# Editing a minibinder against a Campylobacter Arm DNA-binding protein

The target is an Arm DNA-binding domain-containing protein from Campylobacter.

Target sequence: MASFANDLALKKFTLKNKNREWVKDDGVKFLYVLAYKTQKETTKTFYFKYQESDEKRTTKQIRLGKYPSITLAEARAKALELERLRDRGEDLQLATAK

Starting binder: MEELARYMIERLRKVGRTYESEEEVKLFIRFLIRKGLFDEFIRKLERAVRAVEEGDVETAELFLEQLIFAEDEFEEYLKAQ

Predicted starting complex, target first:
């Protein structure tokens, strides 16, 4: 899985022979970017991706916002807060419902 | 099935998504039906198409990204074959 360490690396990231790709943040454990092509440009959207503690270990995605309208620093802060809530056993779907 | 695949190809194109072949789309449709995901996928696809037509970029991206999640599931399914 491709990754990025900082804002410059994220800004410069491009899709090569793919029309979509998940890219992992090196800085915050559960923070990812979904990069995908639309008609005009590549869109980069931050997601918090985690596994539920259920028996099936279902992967869940919480949309954090579109880069660069949401900055990397803002996305990291949101992801750290969600990680803290998850560690306390809170239901992230309820906590982010709005 | 041929008509359904051509329908899906046309609608996906309107939201900027393409597949390499009609046969790939047929396999994807069969996957969606087998997993019980087909009706939901079509609803999301039509919501994304409508949003593009209305110029509602945020709504279009929201639903398009959910369609991409289904494509990811299909890829994982193929790897498990």
């Amino acid at each position: 899985m491709a990754s990025f360490a900082n804002d410059l690396a994220l800004k410069k990231f491009t899709l090569k022979n793919k029309n979509r790709e998940w890219v992992k943040d090196d800085g915050v454990k559960f923070l990812y970017v979904l990069a995908y092509k639309t008609q005009k440009e590549t869109t980069k959207t931050f997601y918090f991706k985690y596994q539920e503690s259920d028996e099936k270990r279902t992967t869940k995605q919480i949309r954090l916002g579109k880069y660069p309208s949401i900055t990397l620093a803002e996305a990291r802060a949101k992801a750290l807060e969600l990680e803290r809530l998850r560690d306390r056993g809170e239901d992230l779907q309820l906590a982010t419902a709005k | 099935m041929e008509e359904l695949a051509r329908y899906m190809i046309e609608r996906l194109r309107k939201v900027g998504r393409t597949y390499e072949s009609e046969e790939e789309v047929k396999l994807f449709i069969r996957f969606l039906i087998r997993k019980g995901l087909f009706d939901e996928f079509i609803r999301k696809l039509e919501r994304a198409v409508r949003a593009v037509e209305e110029g509602d970029v945020e709504t279009a991206e929201l639903f398009l990204e959910q369609l991409i999640f289904a494509e990811d599931e299909f890829e994982e399914y193929l790897k498990a074959q």

All structures and binding outcomes here are computed predictions, and none comes from an experiment.

## 1. F69D and E71Y

With F69D and E71Y, both in the binder's helix 4, predicted binding is far weaker than for the starting design. Phe69 originally lies against the target's Trp22, Tyr47 and Gln61, while Glu71 forms a salt bridge with the target's Arg20. The mutant cannot be placed reliably. Putting a carboxylate into an aromatic patch and removing a charge pair could each be costly.

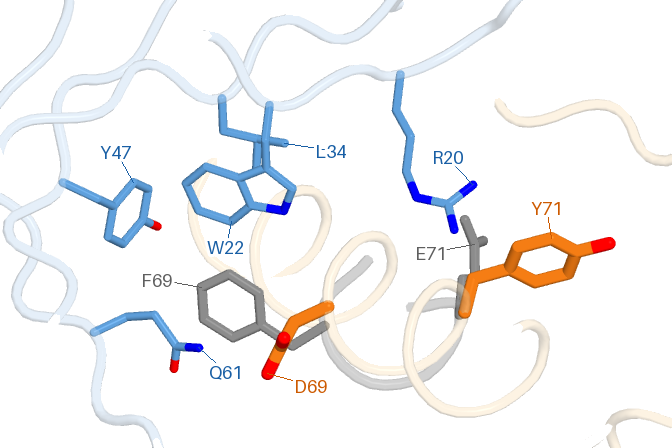
F69D and E71Y, overlaid on the earlier pose, with old side chains gray, new ones orange, and target Arg20, Trp22, Tyr47 and Gln61 blue. Throughout, dashed lines are the polar contacts of just the one model drawn; only those that persist from model to model count as bonds in the text.

## 2. L64M and D72S

The mutant carrying L64M and D72S ranks far worse than the running best, still the starting design. On helix 4, Leu64 rests against the target's Tyr36, whereas methionine only grazes that ring and nearby Thr38. Ser72 keeps the aspartate's hydrogen bond to the target's Trp22 but loses its salt bridge to Arg20. Looser packing and the missing charge may both contribute.

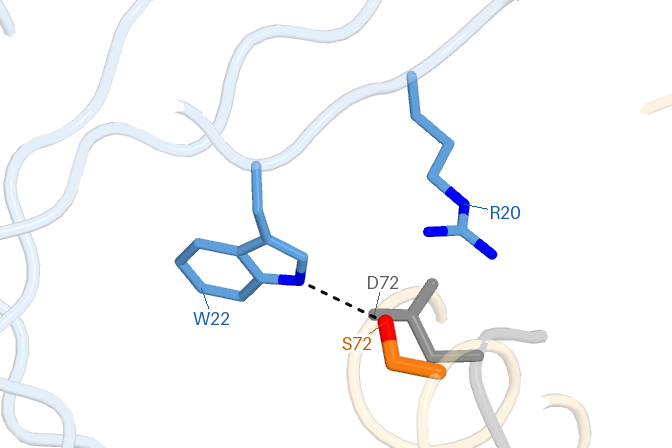
D72S beside the target's Arg20 and Trp22.

## 3. V57W and L64W

V57W and L64W together make predicted binding much weaker. Val57, on helix 4, has no persistent contact with the target, while Leu64 already meets the target's Tyr36. No dependable complex emerges. An indole may be too large for the space at 64, though the tryptophan at 57 could also be responsible.

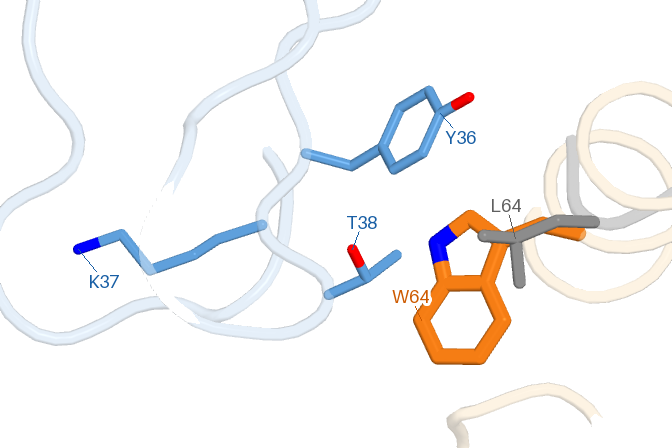
L64W with the target's Tyr36, Lys37 and Thr38.

## 4. R17Q and L64I

With R17Q and L64I, the design ranks better, and both edits are carried forward in the new running best. Arg17, in a binder loop, hydrogen-bonds to the target's Asn19 but holds a positive charge close to the target's Arg20. Neutral Gln17 lies against Asn19 and hydrogen-bonds to the backbone of target Lys37. Ile64 preserves the contact with target Tyr36.

Elsewhere, the binder's Thr18 gains hydrogen bonds to Asn19, and its Glu71 settles against Arg20. Relief of charge repulsion is a plausible explanation, although neither edit is tested alone.

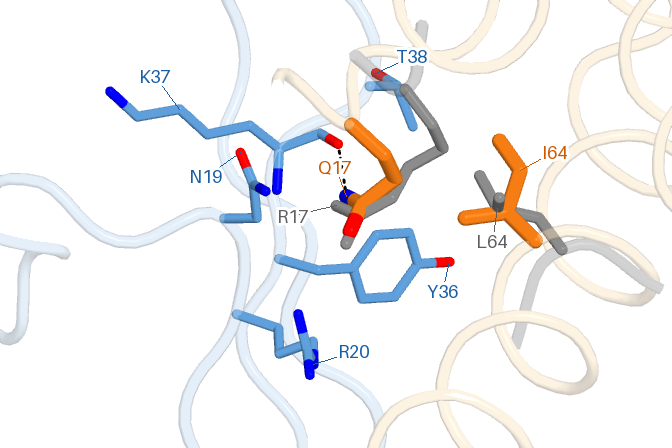
R17Q and L64I near the target's Asn19, Arg20, Tyr36 and Lys37.

## 5. L62E and E71I

L62E with E71I ranks far worse than the new running best. Glu62, on helix 4, keeps leucine's contact with the target's Arg63 and adds a salt bridge, and the binder's Glu58 also pairs with that arginine. Ile71, however, gives up the salt bridge to target Arg20 and scarcely reaches it. The hydrogen bonds from binder Thr18 to target Asn19 also disappear. New charge pairs at Arg63 apparently do not repay these losses.

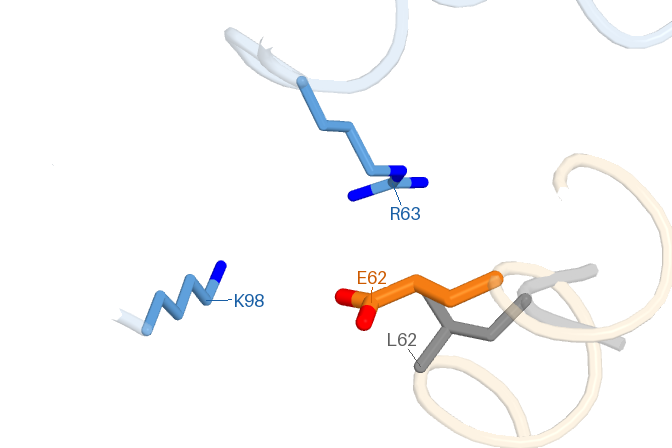
L62E with the target's Arg63 and Lys98.

## 6. E61D and D72T

After E61D and D72T, predicted binding is far weaker. Glu61, on helix 4, lies along the target's Thr43 and Lys66 and forms a salt bridge with the lysine. The shorter aspartate retains that bridge but shifts its packing to target Tyr36, to which it also hydrogen-bonds. Thr72, like serine earlier, keeps the bond to target Trp22 and loses the bridge to Arg20. This suggests that hydrogen bonding alone is insufficient at 72, though both mutants carry a second edit.

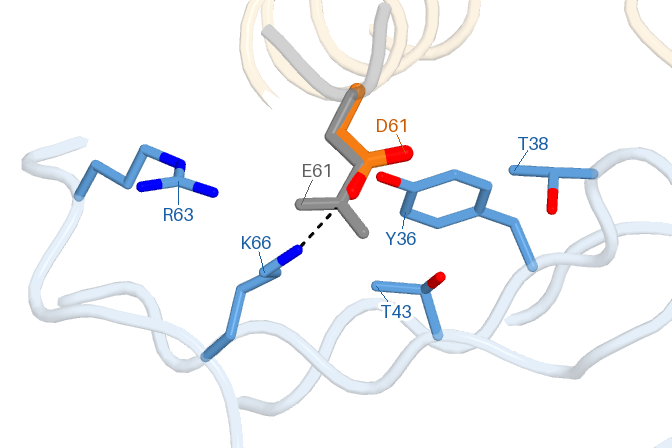
E61D among the target's Tyr36, Thr43, Arg63 and Lys66.

## 7. I64K and F69W

Combining I64K with F69W gives a mutant that ranks much worse. Its position on the target is uncertain, so only the old contacts offer guidance. Lysine brings a charge to where Ile64 meets the target's Tyr36, and tryptophan may overfill the space Phe69 occupies beside the target's Trp22, Tyr47 and Gln61.

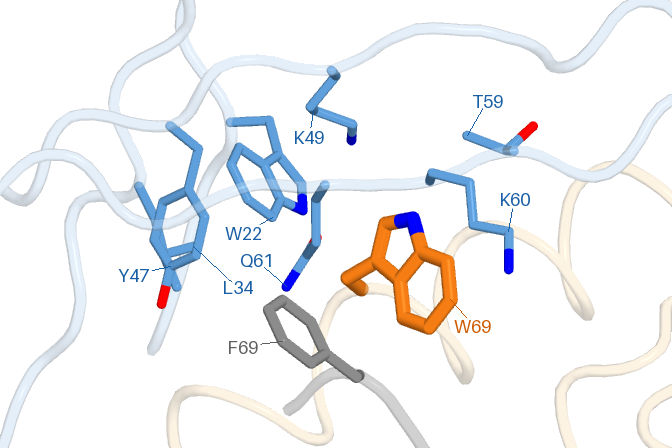
F69W with the target's Trp22, Leu34, Tyr47 and Gln61 and neighbouring residues.

## 8. Y19F and I68A

The Y19F and I68A mutant ranks worse. The binder's loop residue Tyr19 hydrogen-bonds to the target's Arg20, while phenylalanine, lacking the hydroxyl, only brushes it. On helix 4, Ile68 spans the target's Arg20, Leu34 and Tyr36, whereas alanine touches Leu34 and Trp22.

Contacts also shift elsewhere: the backbone of binder Thr18 gains a hydrogen bond to Arg20, and binder Glu65 loses its bond to target Thr45. The helix may be resettling around the smaller side chain.

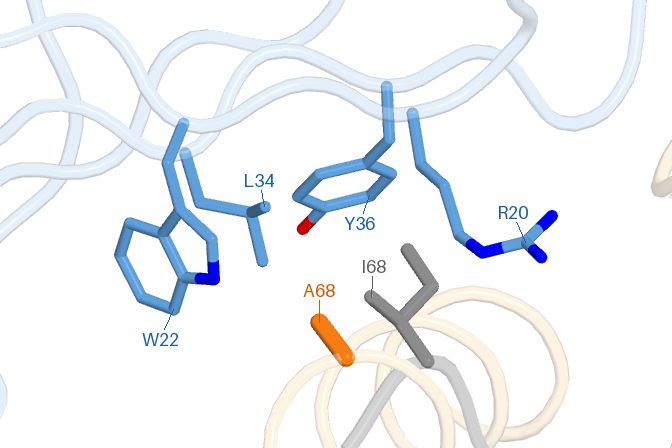
I68A facing the target's Arg20, Trp22, Leu34 and Tyr36.

## 9. I68A

I68A alone leaves predicted binding far weaker than for the running best, with no reliable bound arrangement. This isolates Ile68, whose bulk probably fills the space over the target's Arg20, Leu34 and Tyr36 as a methyl group cannot. The milder decline in the previous mutant suggests that Y19F cushions the loss, but the contacts do not establish how.

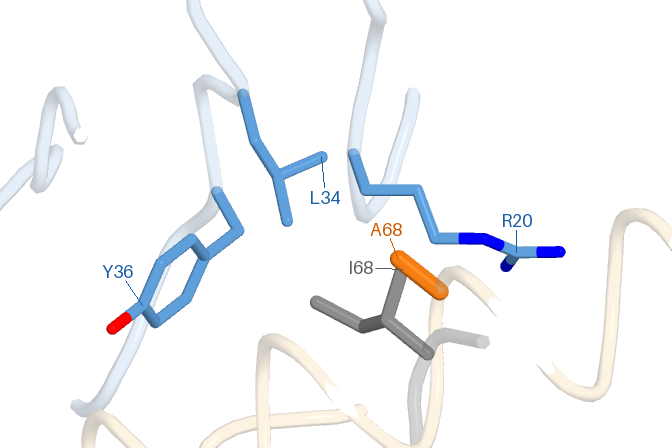
I68A superimposed on the earlier pose, with the target's Arg20, Leu34 and Tyr36.

## 10. E61K

The single edit E61K ranks far worse. It replaces the glutamate that pairs with the target's Lys66 and touches Thr43 with a positively charged side chain. The mutant has no trustworthy placement, but exchanging attraction for repulsion beside Lys66 is the likely cause.

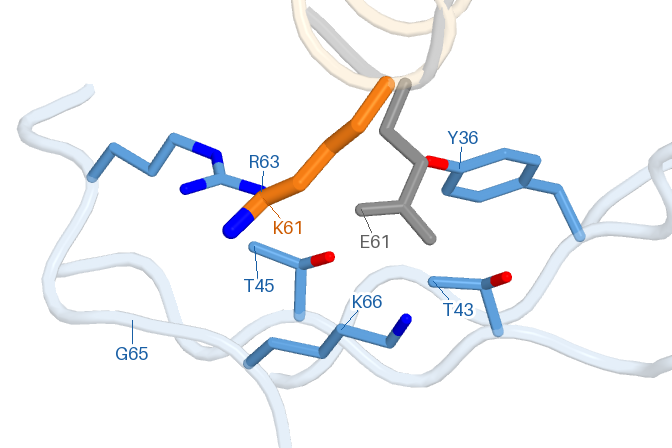
E61K overlaid on the earlier pose, near the target's Tyr36, Thr43, Arg63 and Lys66.

## 11. Q17N and F69W

With Q17N and F69W, predicted binding is much weaker, and the binding geometry is unresolved. Asparagine is a methylene shorter than Gln17 and may not reach the backbone of the target's Lys37. Tryptophan at binder position 69 again accompanies a large decline, which is consistent with crowding but does not prove it.

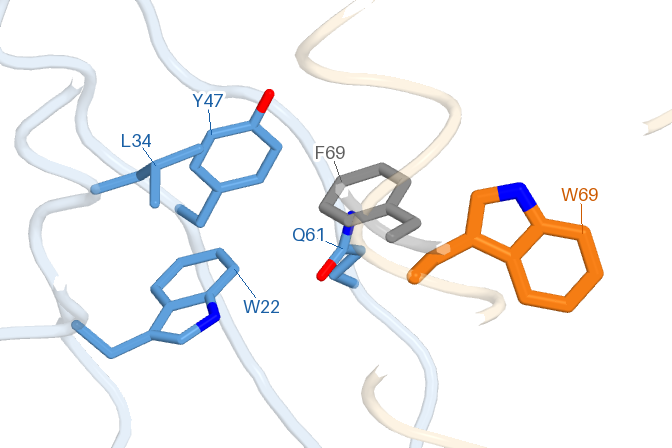
F69W beside the target's Trp22, Leu34, Tyr47 and Gln61.

## 12. E65W and F69L

E65W paired with F69L ranks far worse, and no convincing complex is modelled. Glu65, on helix 4, hydrogen-bonds to the target's Tyr36, Thr45 and Tyr47 and forms a salt bridge with Arg63. A carboxylate suits that cluster of hydroxyls and positive charge, and an indole cannot reproduce the network. Leu69 stays hydrophobic but gives up the ring that meets the target's aromatic residues.

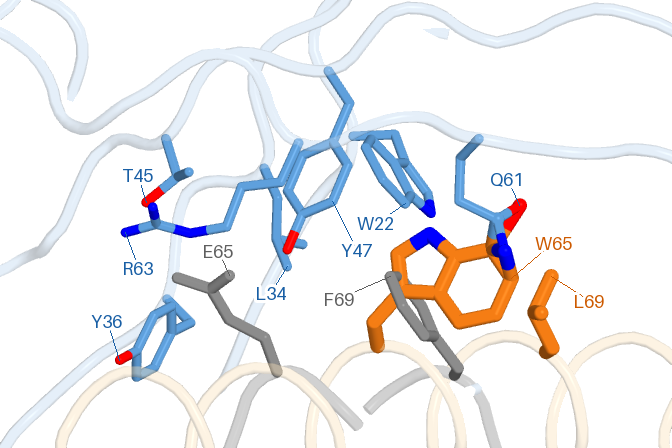
E65W and F69L with the target's Trp22, Tyr36, Thr45, Tyr47 and Arg63.

## 13. F69G and E71D

For F69G with E71D, predicted binding is far weaker. Glycine removes the side chain covering the target's Trp22 and Tyr47 and tends to destabilize helices. Asp71 keeps its negative charge but has less reach toward the target's Arg20. The glycine is chemically the more drastic edit, but the two are not separated and the mutant's placement is uncertain.

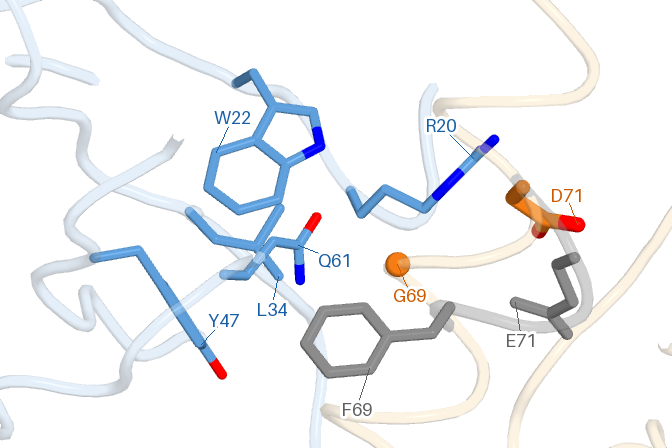
F69G and E71D near the target's Arg20, Trp22, Tyr47 and Gln61.

## 14. V15L

With V15L, predicted binding is stronger, and the edit joins R17Q and L64I in the running best. Val15, in helix 1, only skims the target's Lys37 and Thr38, and leucine extends that light contact to Gln39.

Meanwhile, binder Glu61 gains contact with target Tyr36 and a hydrogen bond to Thr43, while binder Glu65 and Glu71 lose their packing against target Leu34 and Arg20, respectively. Leucine may adjust how the binder sits or stabilize its helix, since its own faint contacts hardly explain the gain.

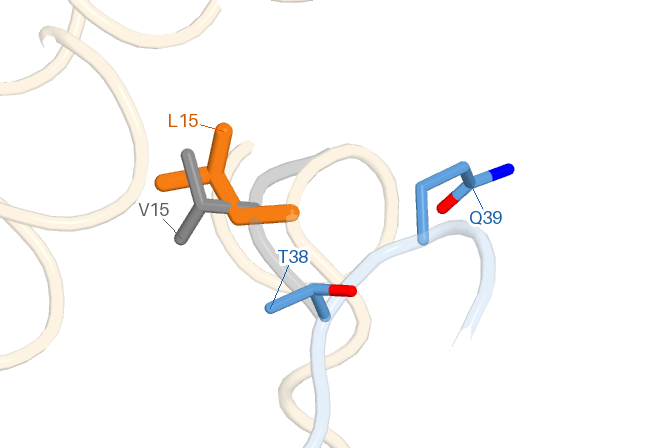
V15L next to the target's Thr38 and Gln39.

## 15. E65Y

E65Y ranks far worse than the updated running best. Tyrosine still hydrogen-bonds to the target's Tyr36 and Thr45 and leans on Tyr36. However, it loses glutamate's salt bridge to target Arg63, its hydrogen bond to Tyr47, and its close fit against Thr45 and Tyr47. As a single edit, this argues that a neutral hydroxyl on a bulky ring is a poor substitute for the carboxylate.

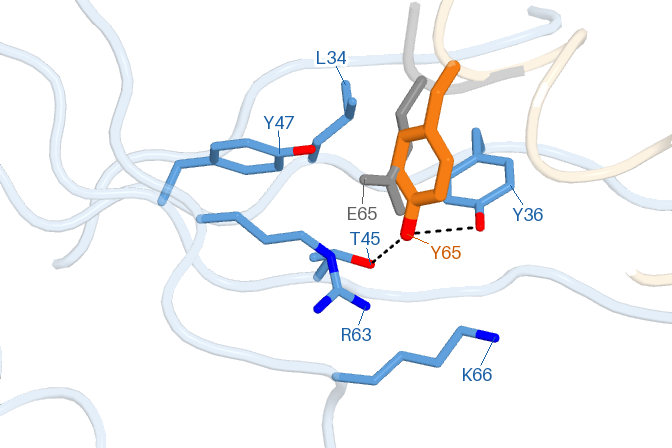
E65Y among the target's Tyr36, Thr45, Tyr47 and Arg63.

## 16. E61F and D72H

Introducing E61F and D72H makes predicted binding much weaker, with no well-defined complex. Binder Glu61 pairs with target Lys66, and binder Asp72 with target Arg20. Neither phenylalanine nor histidine supplies a negative charge, so helix 4 probably loses electrostatic anchors about three turns apart.

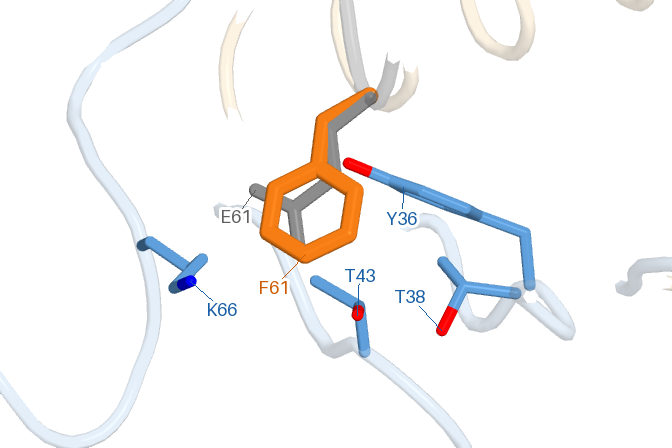
E61F with the target's Tyr36, Thr38, Thr43 and Lys66.

## 17. E65A and D72S

The mutant with E65A and D72S ranks far worse and cannot be positioned with confidence. Alanine offers nothing to the target hydroxyls or to Arg63, which Glu65 engages, and Ser72 lacks the charge to pair with target Arg20. Small and large replacements at 65 both fare poorly, suggesting that its chemistry matters beyond its size.

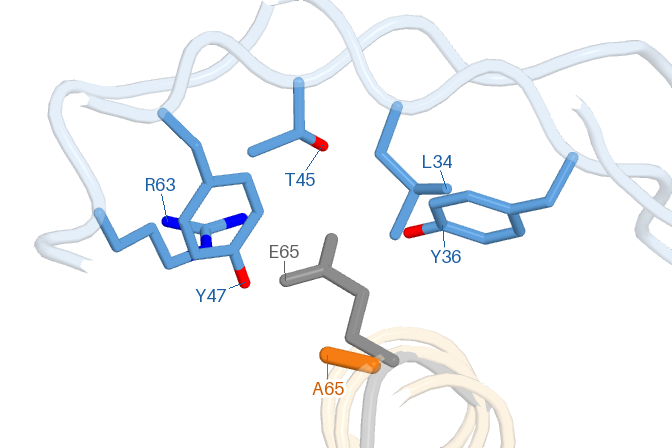
E65A superimposed on the earlier pose, with the target's Tyr36, Thr45, Tyr47 and Arg63.

## 18. L15Q and F69H

L15Q and F69H give far weaker predicted binding, again without a dependable bound model. Gln15 puts a polar group where leucine lightly meets the target's Lys37, Thr38 and Gln39. His69 retains a ring, but a smaller and more polar one that may suit the target's Trp22 and Tyr47 less well. Either edit could contribute.

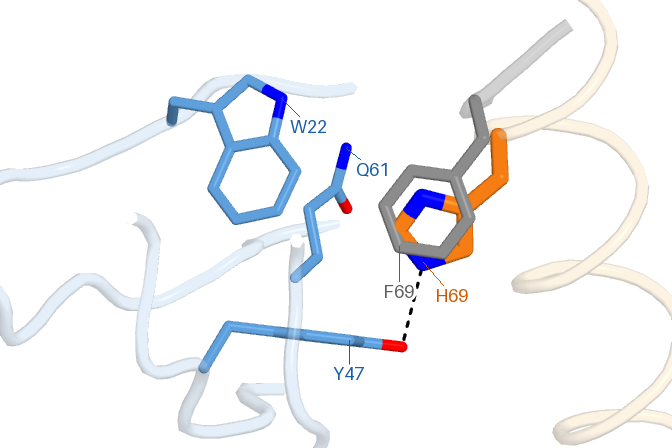
F69H beside the target's Trp22, Tyr47 and Gln61.

## 19. L15A and L62V

With L15A and L62V, the design ranks much worse. Ala15 has no lasting contact with the target, while Val62 still rests against target Arg63. In the binder's loop, Gln17 loses its contacts with target Asn19 and Lys37, and the Thr18 backbone loses its bond to Asn19. Renewed packing by binder Glu65 and Glu71 apparently does not compensate. A larger residue at 15 may help position the loop, though an effect of Val62 cannot be excluded.

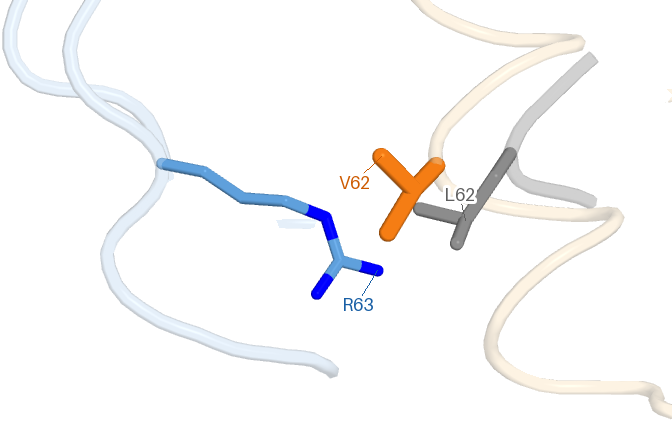
L62V with the target's Arg63.

## The best design

The best design is mutant 14, which carries V15L, R17Q and L64I and ranks far better than the start.

Final binder: MEELARYMIERLRKLGQTYESEEEVKLFIRFLIRKGLFDEFIRKLERAVRAVEEGDVETAELFIEQLIFAEDEFEEYLKAQ

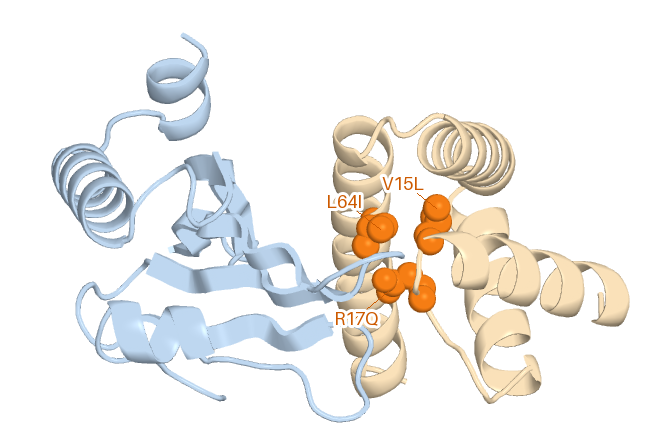
The whole final complex, with the target pale blue, the binder pale orange, and the side chains changed by V15L, R17Q and L64I as orange spheres.

## What this target wants from a binder

The predictions favor a helix that lays hydrophobic and acidic side chains across the target's strands. On the binder, they favor a medium-sized aliphatic residue at 64 against target Tyr36, isoleucine at 68 over target Arg20, Leu34 and Tyr36, and phenylalanine at 69 against target Trp22, Tyr47 and Gln61.

Among the binder's acids, Glu65 engages the target's Tyr36, Thr45, Tyr47 and Arg63, Glu61 pairs with target Lys66, and Glu71, Asp72 and Glu75 gather around target Arg20. Single edits support the roles of Glu61, Glu65 and Ile68 most directly. The preferences at 64, 69, 71 and 72 rest on paired edits, and Glu75 is never varied.

At the binder's edge, the predictions favor leucine at 15 and, less certainly, neutral glutamine at 17, with Thr18 hydrogen-bonding to target Asn19. They disfavor positive charge facing the target's basic residues, removal of the interface carboxylates, shrinking Ile68, bulky or charged residues at 64, and every tested replacement for Phe69.